Interviewer: What is the target, and where does the binder sit?

Designer: It is a bacterial response regulator receiver protein. The site spans its first helix, the start of its last helix and nearby loops. All structures and binding outcomes here are computational estimates, and none has been measured.

Interviewer: The target sequence is: MKTILFVEDEPTLQKTLSLALEQEGYTVKNALDGEIGLNLAKEIKPDLILLDLILPKMDGFEVLDELKKDDSTKSIPVIVLTNLESSQDIEKALVLGANTYLVKANYDLKEVIDKVKENIK

The starting design, an 84-residue minibinder, is: SSSSKKSKASQLMYLLRWILDFVDSVLEDKDGGNSEVVKENVEEVFEMFLEEVEELAEEEDEEELEELLEILEELLEEFKEAVQ

Folding the sequences together gives this model.
């Protein structure tokens, strides 16, 4: 059983993608802000993290940086799933260690699920 | 800011597309082990999205909202008919 941590503050999107991933056989743990997301990542050590960059409390760039600096979480693959689409934001996330960067508007649900399957180990 | 700021209606369009994708996947997987729970989940997602559209109605352009509301109402009705 693989566990996905989904860090997203928009509750309808969070519910929709979580249900779709659960239908694929994954366990999904949810965090509504970056601070909770970082704490859960350290506590449960998920098999993959889906991470929005626009988050309350601790923004997603900070979460990503903290995850990749910590030996206990840095090996966990991180897919960024966000509305930020500038080349500058994309480059920053990739330099910080994101495995993949998905702009929500450019991917349908099946494509997101396929990216999860490609990255989860 | 440098990040493209789109209207809330525009941002809700990709969310609606994902909801429709999820509904389609549910309807294709009719052999799901707990079909009543799946139906309730779809209805919950529609209701959550309707609430977001209603909140937008308090803040934004009426025309875009009316279009989103019509689409949502049609989709919810179609889903209810499909699972009868």
């Amino acid at each position: 059983m693989k566990t996905i941590l989904f860090v997203e503050d928009e509750p309808t999107l969070q519910k929709t993608l979580s249900l779709a991933l659960e239908q694929e056989g994954y366990t999904v743990k949810n965090a509504l802000d970056g601070e909770i997301g970082l704490n859960l990542a350290k506590e449960i050590k998920p098999d993959l993290i889906l991470l929005d960059l626009i988050l309350p409390k601790m923004d997603g760039f900070e979460v990503l940086d903290e995850l990749k600096k910590d030996d206990s979480t840095k090996s966990i693959p991180v897919i960024v799933l966000t509305n930020l689409e500038s080349s500058q934001d994309i480059e920053k996330a990739l330099v910080l260690g994101a495995n993949t960067y998905l702009v929500k508007a450019n991917y349908d649900l099946k494509e997101v699920i396929d990216k999860v399957k490609e990255n989860i180990k | 800011s440098s990040s493209s700021k789109k209207s809330k209606a525009s941002q809700l369009m990709y969310l609606l597309r994902w909801i429709l994708d999820f509904v389609d996947s549910v309807l294709e997987d009719k052999d799901g082990g707990n079909s009543e729970v799946v139906k309730e989940n779809v209805e919950e997602v529609f209701e959550m999205f309707l609430e977001e559209v209603e909140e937008l109605a308090e803040e934004e352009d009426e025309e875009e909202l009316e279009e989103l509301l019509e689409i949502l109402e049609e989709l919810l009705e179609e889903f209810k008919e499909a699972v009868q």

How do they meet?

Designer: The binder's first helix sets W18 among target L13, L17, L81, L109 and V112, and F22 against target L19 and A20. Its second helix follows the target's first. Each variant is compared with the parent, the best design so far, and residues are the binder's unless I assign them to the target.

Interviewer: What does S2N+Y14L+W18Q do?

Designer: Predicted binding is weaker. Q18 only grazes the hydrophobic patch that tryptophan covers and loses the hydrogen bond to the backbone of target Y107. L14 gives up target L13 and N83, while position 2 makes no steady contact. Losing the large ring at 18 is a plausible cause, though it is not isolated.

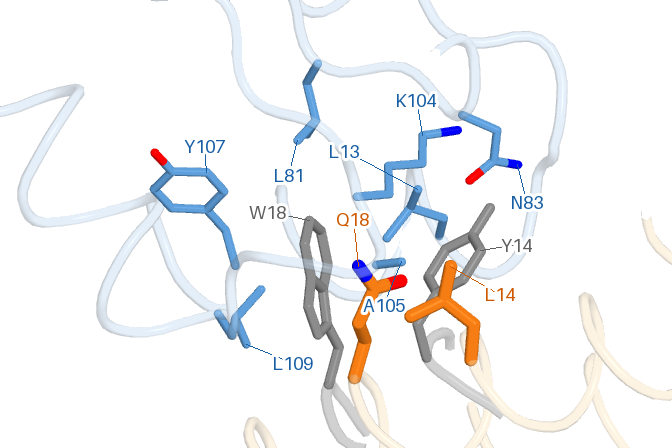
W18Q and Y14L, with old side chains gray and new ones orange, beside target L13, N83, Y107 and L109 in blue. These views use one predicted model apiece and draw its polar contacts as dashes; some don't hold up in repeat predictions, and the text doesn't count them.

Interviewer: And Y14T+D24N+D29N+V45I?

Designer: This is predicted to be beneficial and becomes the parent. On the second helix, V45 touches target T16, while the longer isoleucine also reaches target K15 and L19, which may explain the gain. T14 keeps only target K104, and Q11 now lies against target N83. N24 and N29 have little or no contact.

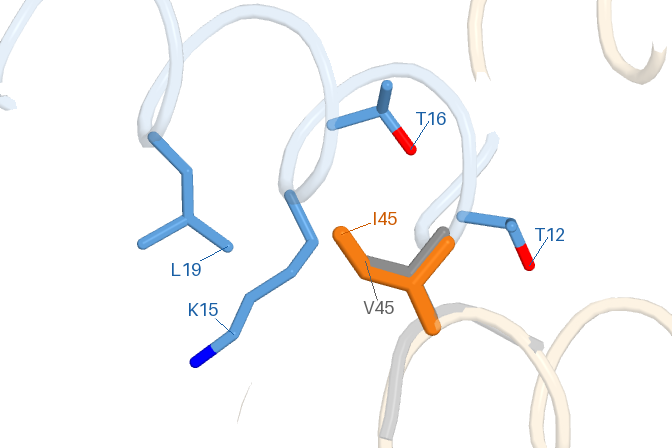
V45I beside target T12, K15, T16 and L19.

Interviewer: What about W18F+M48V+E52N?

Designer: Predicted affinity decreases. Phenylalanine lacks tryptophan's ring NH, so the bond to the backbone of target Y107 goes, as does packing with target L81 and K104. The shorter V48 loses target T12, and N52 hydrogen-bonds to target E10 instead of T12. An aromatic ring alone may not suffice at 18.

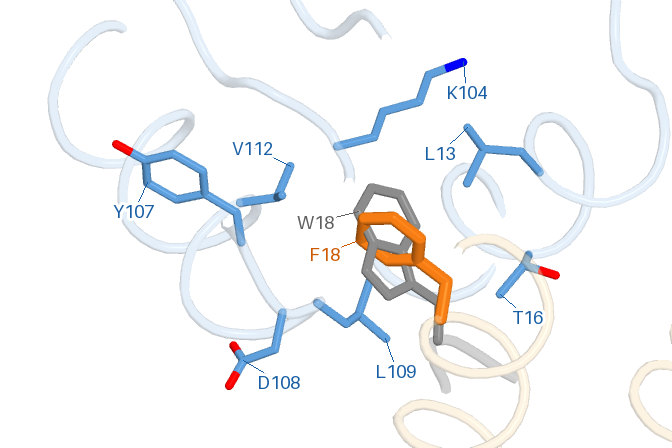
W18F among target L13, K104, Y107, L109 and V112.

Interviewer: How does T14V+L15F+R17Y+D21N fare?

Designer: It is far inferior by the score, and the binder cannot be placed reliably, so its new contacts are unknown. In the parent, L15 rests on target T12 and L13, while R17 and D21 hydrogen-bond to the target's backbone. Disturbing so much of the first helix together may be the problem.

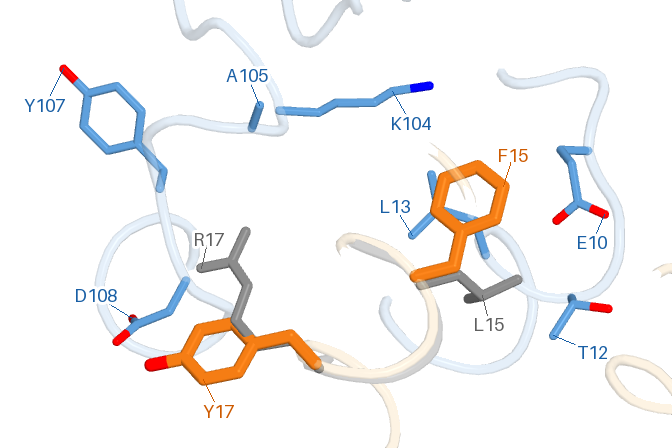
L15F and R17Y with target T12, L13, A105 and Y107.

Interviewer: What happens with Q11H+F22Y+E52S?

Designer: It is predicted to be neutral, so the parent stays. Y22 covers target L19 and A20 as phenylalanine does, suggesting room for a hydroxyl. H11 moves from target N83 to E10. S52 gives up the hydrogen bond to target T12 but removes a negative charge near target E10, and these effects may cancel.

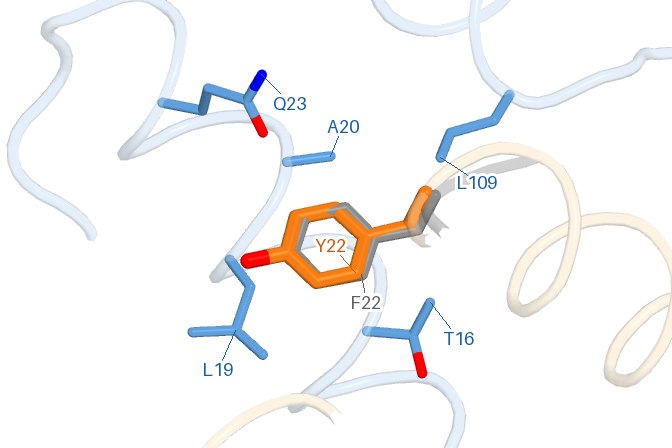
F22Y next to target L19, A20 and Q23.

Interviewer: And Q11E+M13S+L20T?

Designer: Predicted affinity increases, and all three are carried forward. E11 keeps glutamine's packing on target N83 and adds a hydrogen bond, a natural pairing of carboxylate and amide. R17 also gains a salt bridge with target D108. Positions 13 and 20 have no steady target contact, though they could contribute indirectly.

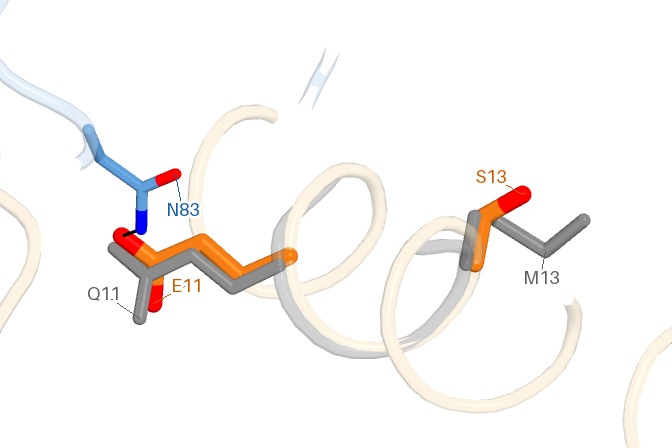
Q11E and M13S shown with target N83.

Interviewer: What of L15Y+F22K+N29H?

Designer: Predicted binding is much weaker, with no dependable model of the complex. The parent's L15 packs against target T12 and L13, and F22 against target L19 and A20, while N29 only skims target Q23. A bulkier ring at 15 or a charge on the nonpolar patch by 22 could be responsible.

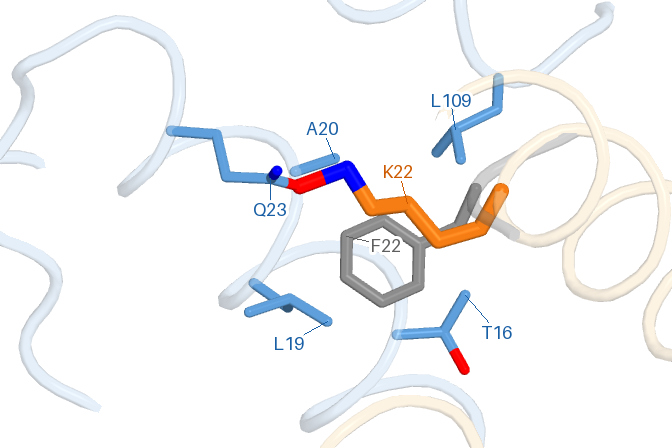
F22K with target T16, L19 and A20.

Interviewer: How about D21W+F22W+N41T?

Designer: That is predicted to be strongly deleterious. W21 spreads over target L109, K110 and I113 but loses aspartate's hydrogen bond to the backbone of target L109. W22 bonds to target Q23 as S25 lets go of it, T41 stays on target L19, and E11 leaves target N83. Added bulk apparently fails to replace the lost polar contacts.

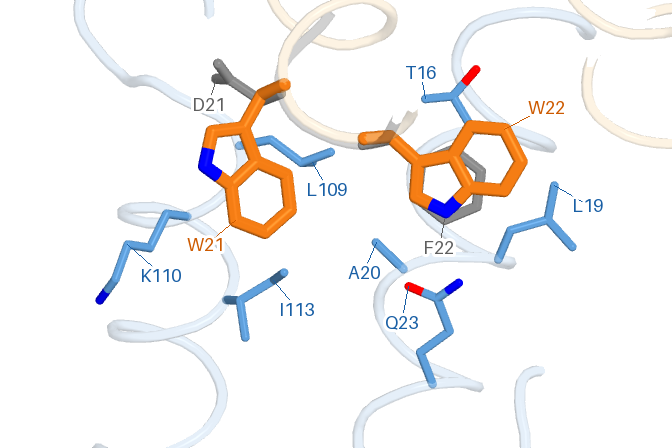
F22W and D21W beside target L19, Q23, L109, K110 and I113.

Interviewer: What does S1E+L15I+I19H+E52K give?

Designer: Predicted affinity falls sharply. K52 turns a like-charge pairing with target E10 into a salt bridge, and I15 adds contact there, but the hydrogen bonds to target T12, N83 and Q23 disappear. H19 hardly meets the target, and E1 has no steady contact. Isoleucine's branching near the backbone, or the polar histidine, may unsettle the first helix.

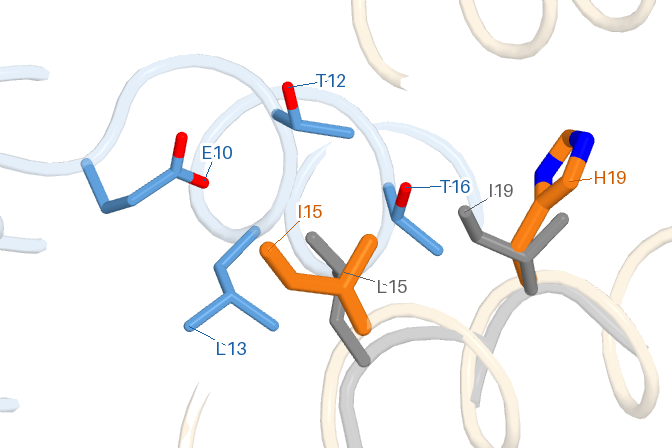
L15I and I19H with target E10, T12, L13 and T16.

Interviewer: And S1D+F22W+M48F?

Designer: By the score, it is much inferior. W22 reaches target T16, Q23 and L109 but leaves target A20, F48 adds target K15, and D1 stays clear. Meanwhile, R17 loses its salt bridge and W18 its contact with target K104. The larger rings may shift the binder's seating.

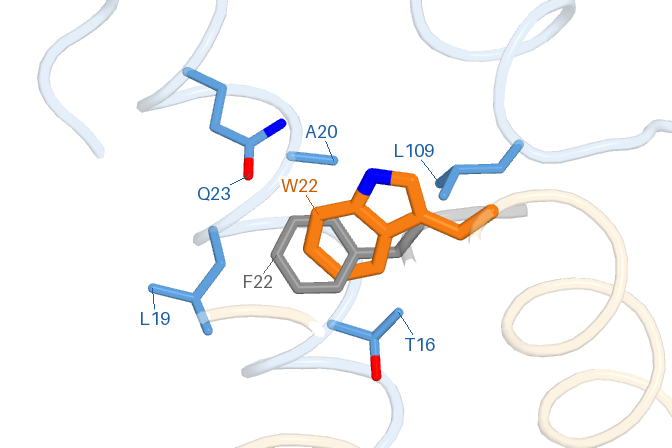
F22W among target T16, L19, A20, Q23 and L109.

Interviewer: What comes of E11P+R17K+E44H?

Designer: Predicted binding weakens greatly. P11 loses target N83, and proline tends to disrupt helices. K17 keeps the charge but neither arginine's backbone hydrogen bonds nor its salt bridge with target D108. H44 drops the salt bridge with target K15. Any of these losses could matter.

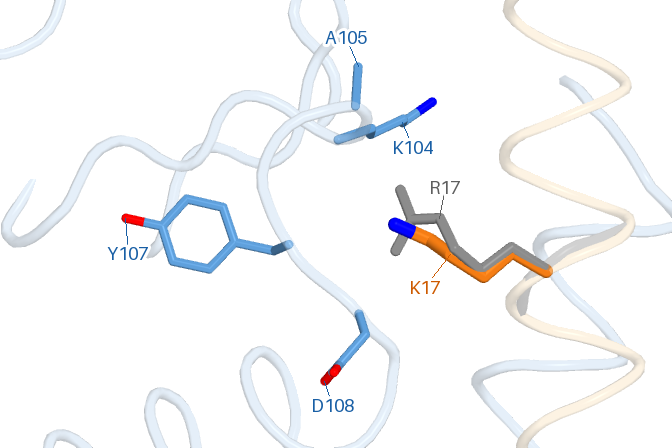
R17K beside target A105, Y107 and D108.

Interviewer: How does R17F+I19N+D21H compare?

Designer: It is predicted to be highly deleterious, and no trustworthy arrangement emerges. Phenylalanine cannot reproduce R17's hydrogen bonds to target A105 and Y107, and histidine may not replace D21's to target L109. I19 scarcely touches the target, so asparagine there might act on the binder's own fold.

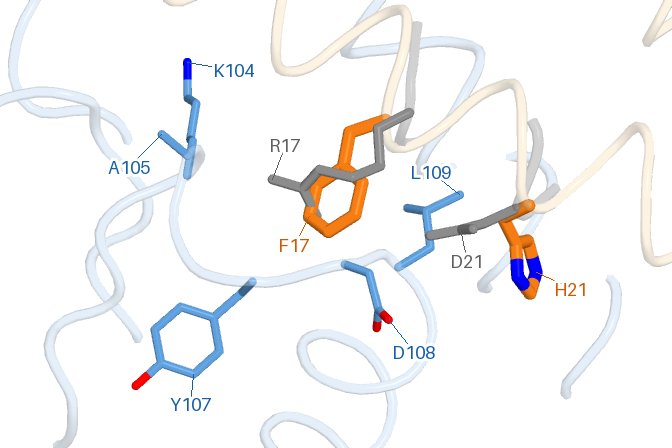
R17F and D21H with target A105, Y107, D108 and L109.

Interviewer: What about S25P+V26L+N29A?

Designer: Predicted affinity drops steeply. These positions, at the end of the first helix and in the following loop, all lose touch with target Q23, including S25's hydrogen bond. Farther away, E11 loses target N83 and R17 its salt bridge, which would fit proline distorting the helix.

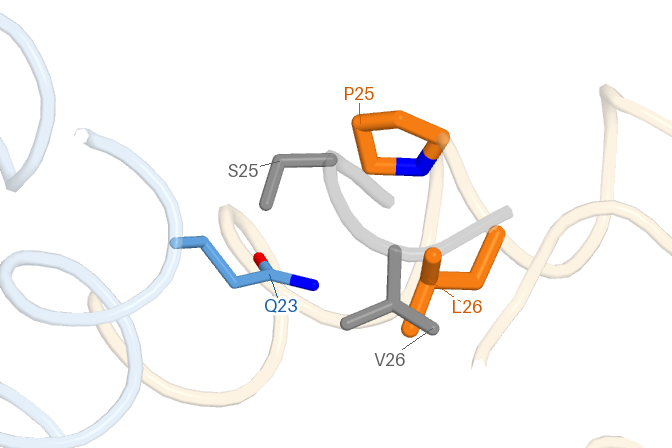
S25P and V26L shown with target Q23.

Interviewer: And T14V+F22L+E44F?

Designer: This variant is inferior by the score. V14 adds target A105, and L22 adds target T16 while keeping target L19 and A20. F44 still lies against target K15 but cannot pair with its charge. That loss, with the vanished hydrogen bonds to target N83 and Q23, may outweigh the extra packing.

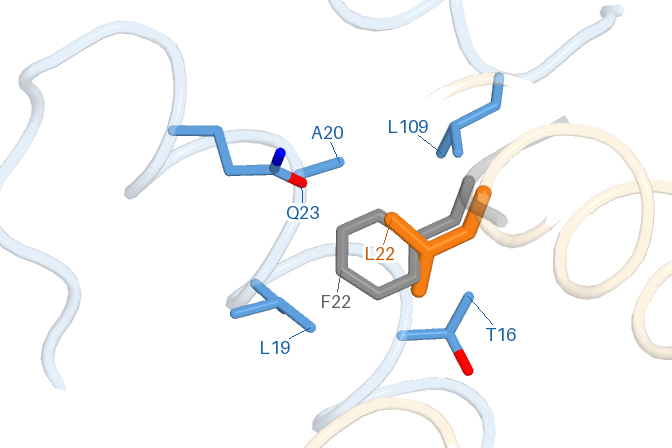
F22L next to target T16, L19 and A20.

Interviewer: What does E11Q+R17I+F22L do?

Designer: Binding is predicted to be weaker. I17 touches target D108 without arginine's salt bridge or backbone hydrogen bonds, and Q11 moves from target N83 to E10. L22 again covers target T16, L19 and A20, so the polar losses seem the likelier cause.

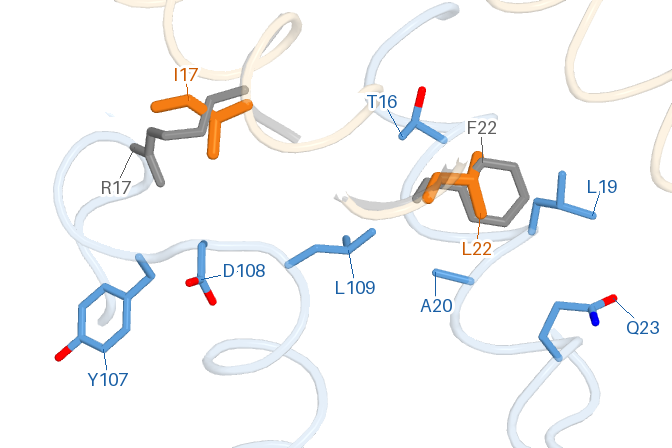
F22L and R17I with target L19, A20, Y107 and D108.

Interviewer: How about E11Q+R17N+N41D?

Designer: Predicted affinity is about unchanged, and the parent stays. N17 has no steady contact, but Q11 retains the hydrogen bond to target N83, and D41 adds a salt bridge with target K15 while staying on target L19. That bridge may offset the loss of arginine.

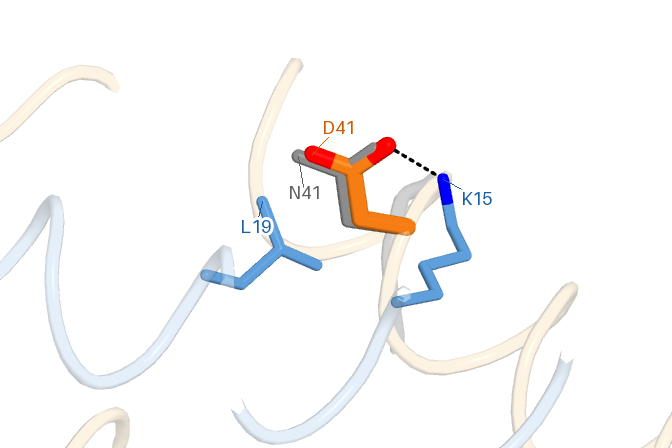
N41D beside target K15 and L19.

Interviewer: What happens with L15F+N41K+F49M?

Designer: Predicted binding is far weaker. F15 loses target L13, although K41 keeps target L19 and M49 settles onto target T12. E11 leaves target N83 and approaches the like charges of target E8 and D9. Every variant replacing L15 fares much worse, suggesting that leucine's shape matters, though it never changes alone.

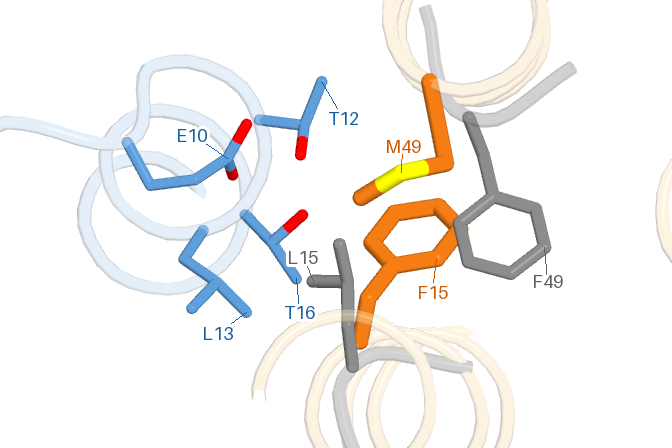
L15F and F49M with target E10, T12, L13 and T16.

Interviewer: And F22L+N29D+E59D+E78K?

Designer: The prediction is neutral, so none is kept. L22 again adds target T16, D29 only brushes target Q23, and positions 59 and 78 lie off the interface. R17's salt bridge and S25's hydrogen bond go without evident net cost. Leucine therefore seems tolerable at 22, pointing to its companion substitutions in the earlier declines.

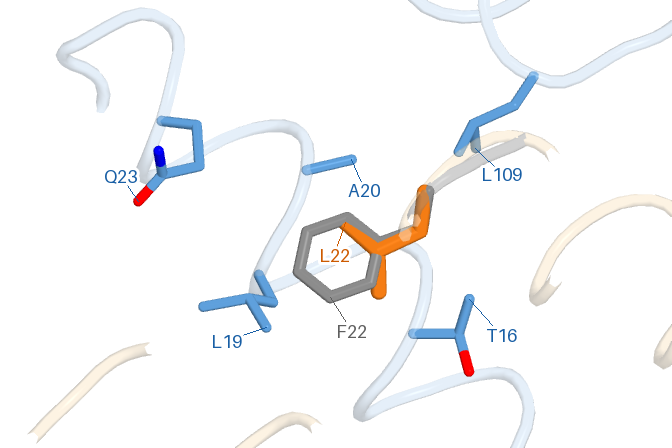
F22L with target T16, L19, A20 and Q23.

Interviewer: What does F49Y+E51A+L76M give?

Designer: It is superior by the score and becomes the parent. Y49 only grazes target T12, as phenylalanine does, and positions 51 and 76, on the second and third helices, make no steady target contact. The contacts do not explain this gain.

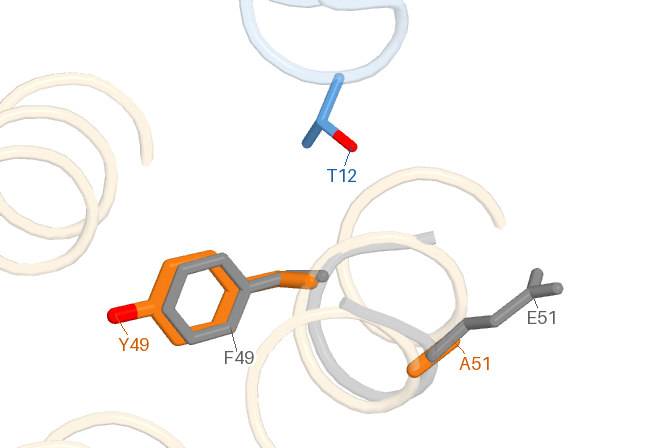
F49Y and E51A shown with target T12.

Interviewer: Which design is best overall?

Designer: That one, carrying Q11E+M13S+Y14T+L20T+D24N+D29N+V45I+F49Y+E51A+L76M. Its predicted binding is far stronger than the starting design's, and its interface is modelled with confidence. Its sequence is: SSSSKKSKASELSTLLRWITDFVNSVLENKDGGNSEVVKENVEEIFEMYLAEVEELAEEEDEEELEELLEILEELMEEFKEAVQ

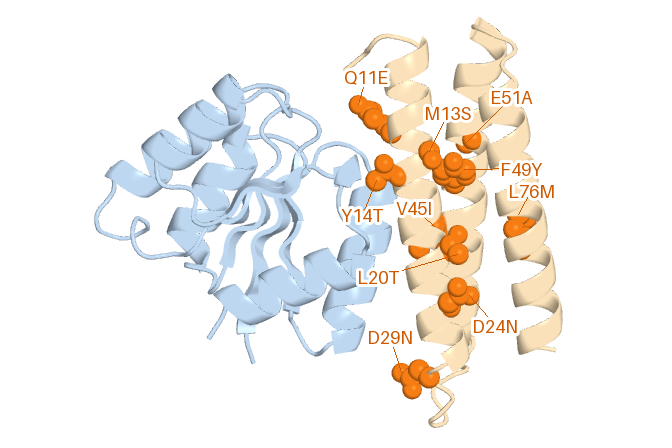
The whole final complex, with the target pale blue, the binder pale orange and side chains that differ from the start as orange spheres.

Interviewer: So what does this target want from a binder?

Designer: Since the substitutions come in groups, each preference is an inference. The predictions favor a hydrophobic centre: tryptophan at 18, packing among target L13, L81, L109 and V112 while bonding to the backbone of target Y107, and leucine at 15. Position 22 suits phenylalanine, with tyrosine or leucine tolerated. Isoleucine at 45 and methionine at 48 extend the packing along the target's first helix.

Around that centre they favor polar partners: E11 for target N83, D21 for the backbone of target L109, S25 for target Q23, and E44 for target K15. Arginine at 17 suits target Y107 and D108, although a variant with an acid at 41 does about as well without it.

They disfavor smaller residues at 18, replacements for L15 or D21, tryptophan or lysine at 22, and proline in the first helix. Extra packing that comes at the expense of the surrounding hydrogen bonds and salt bridges generally goes with weaker predicted binding.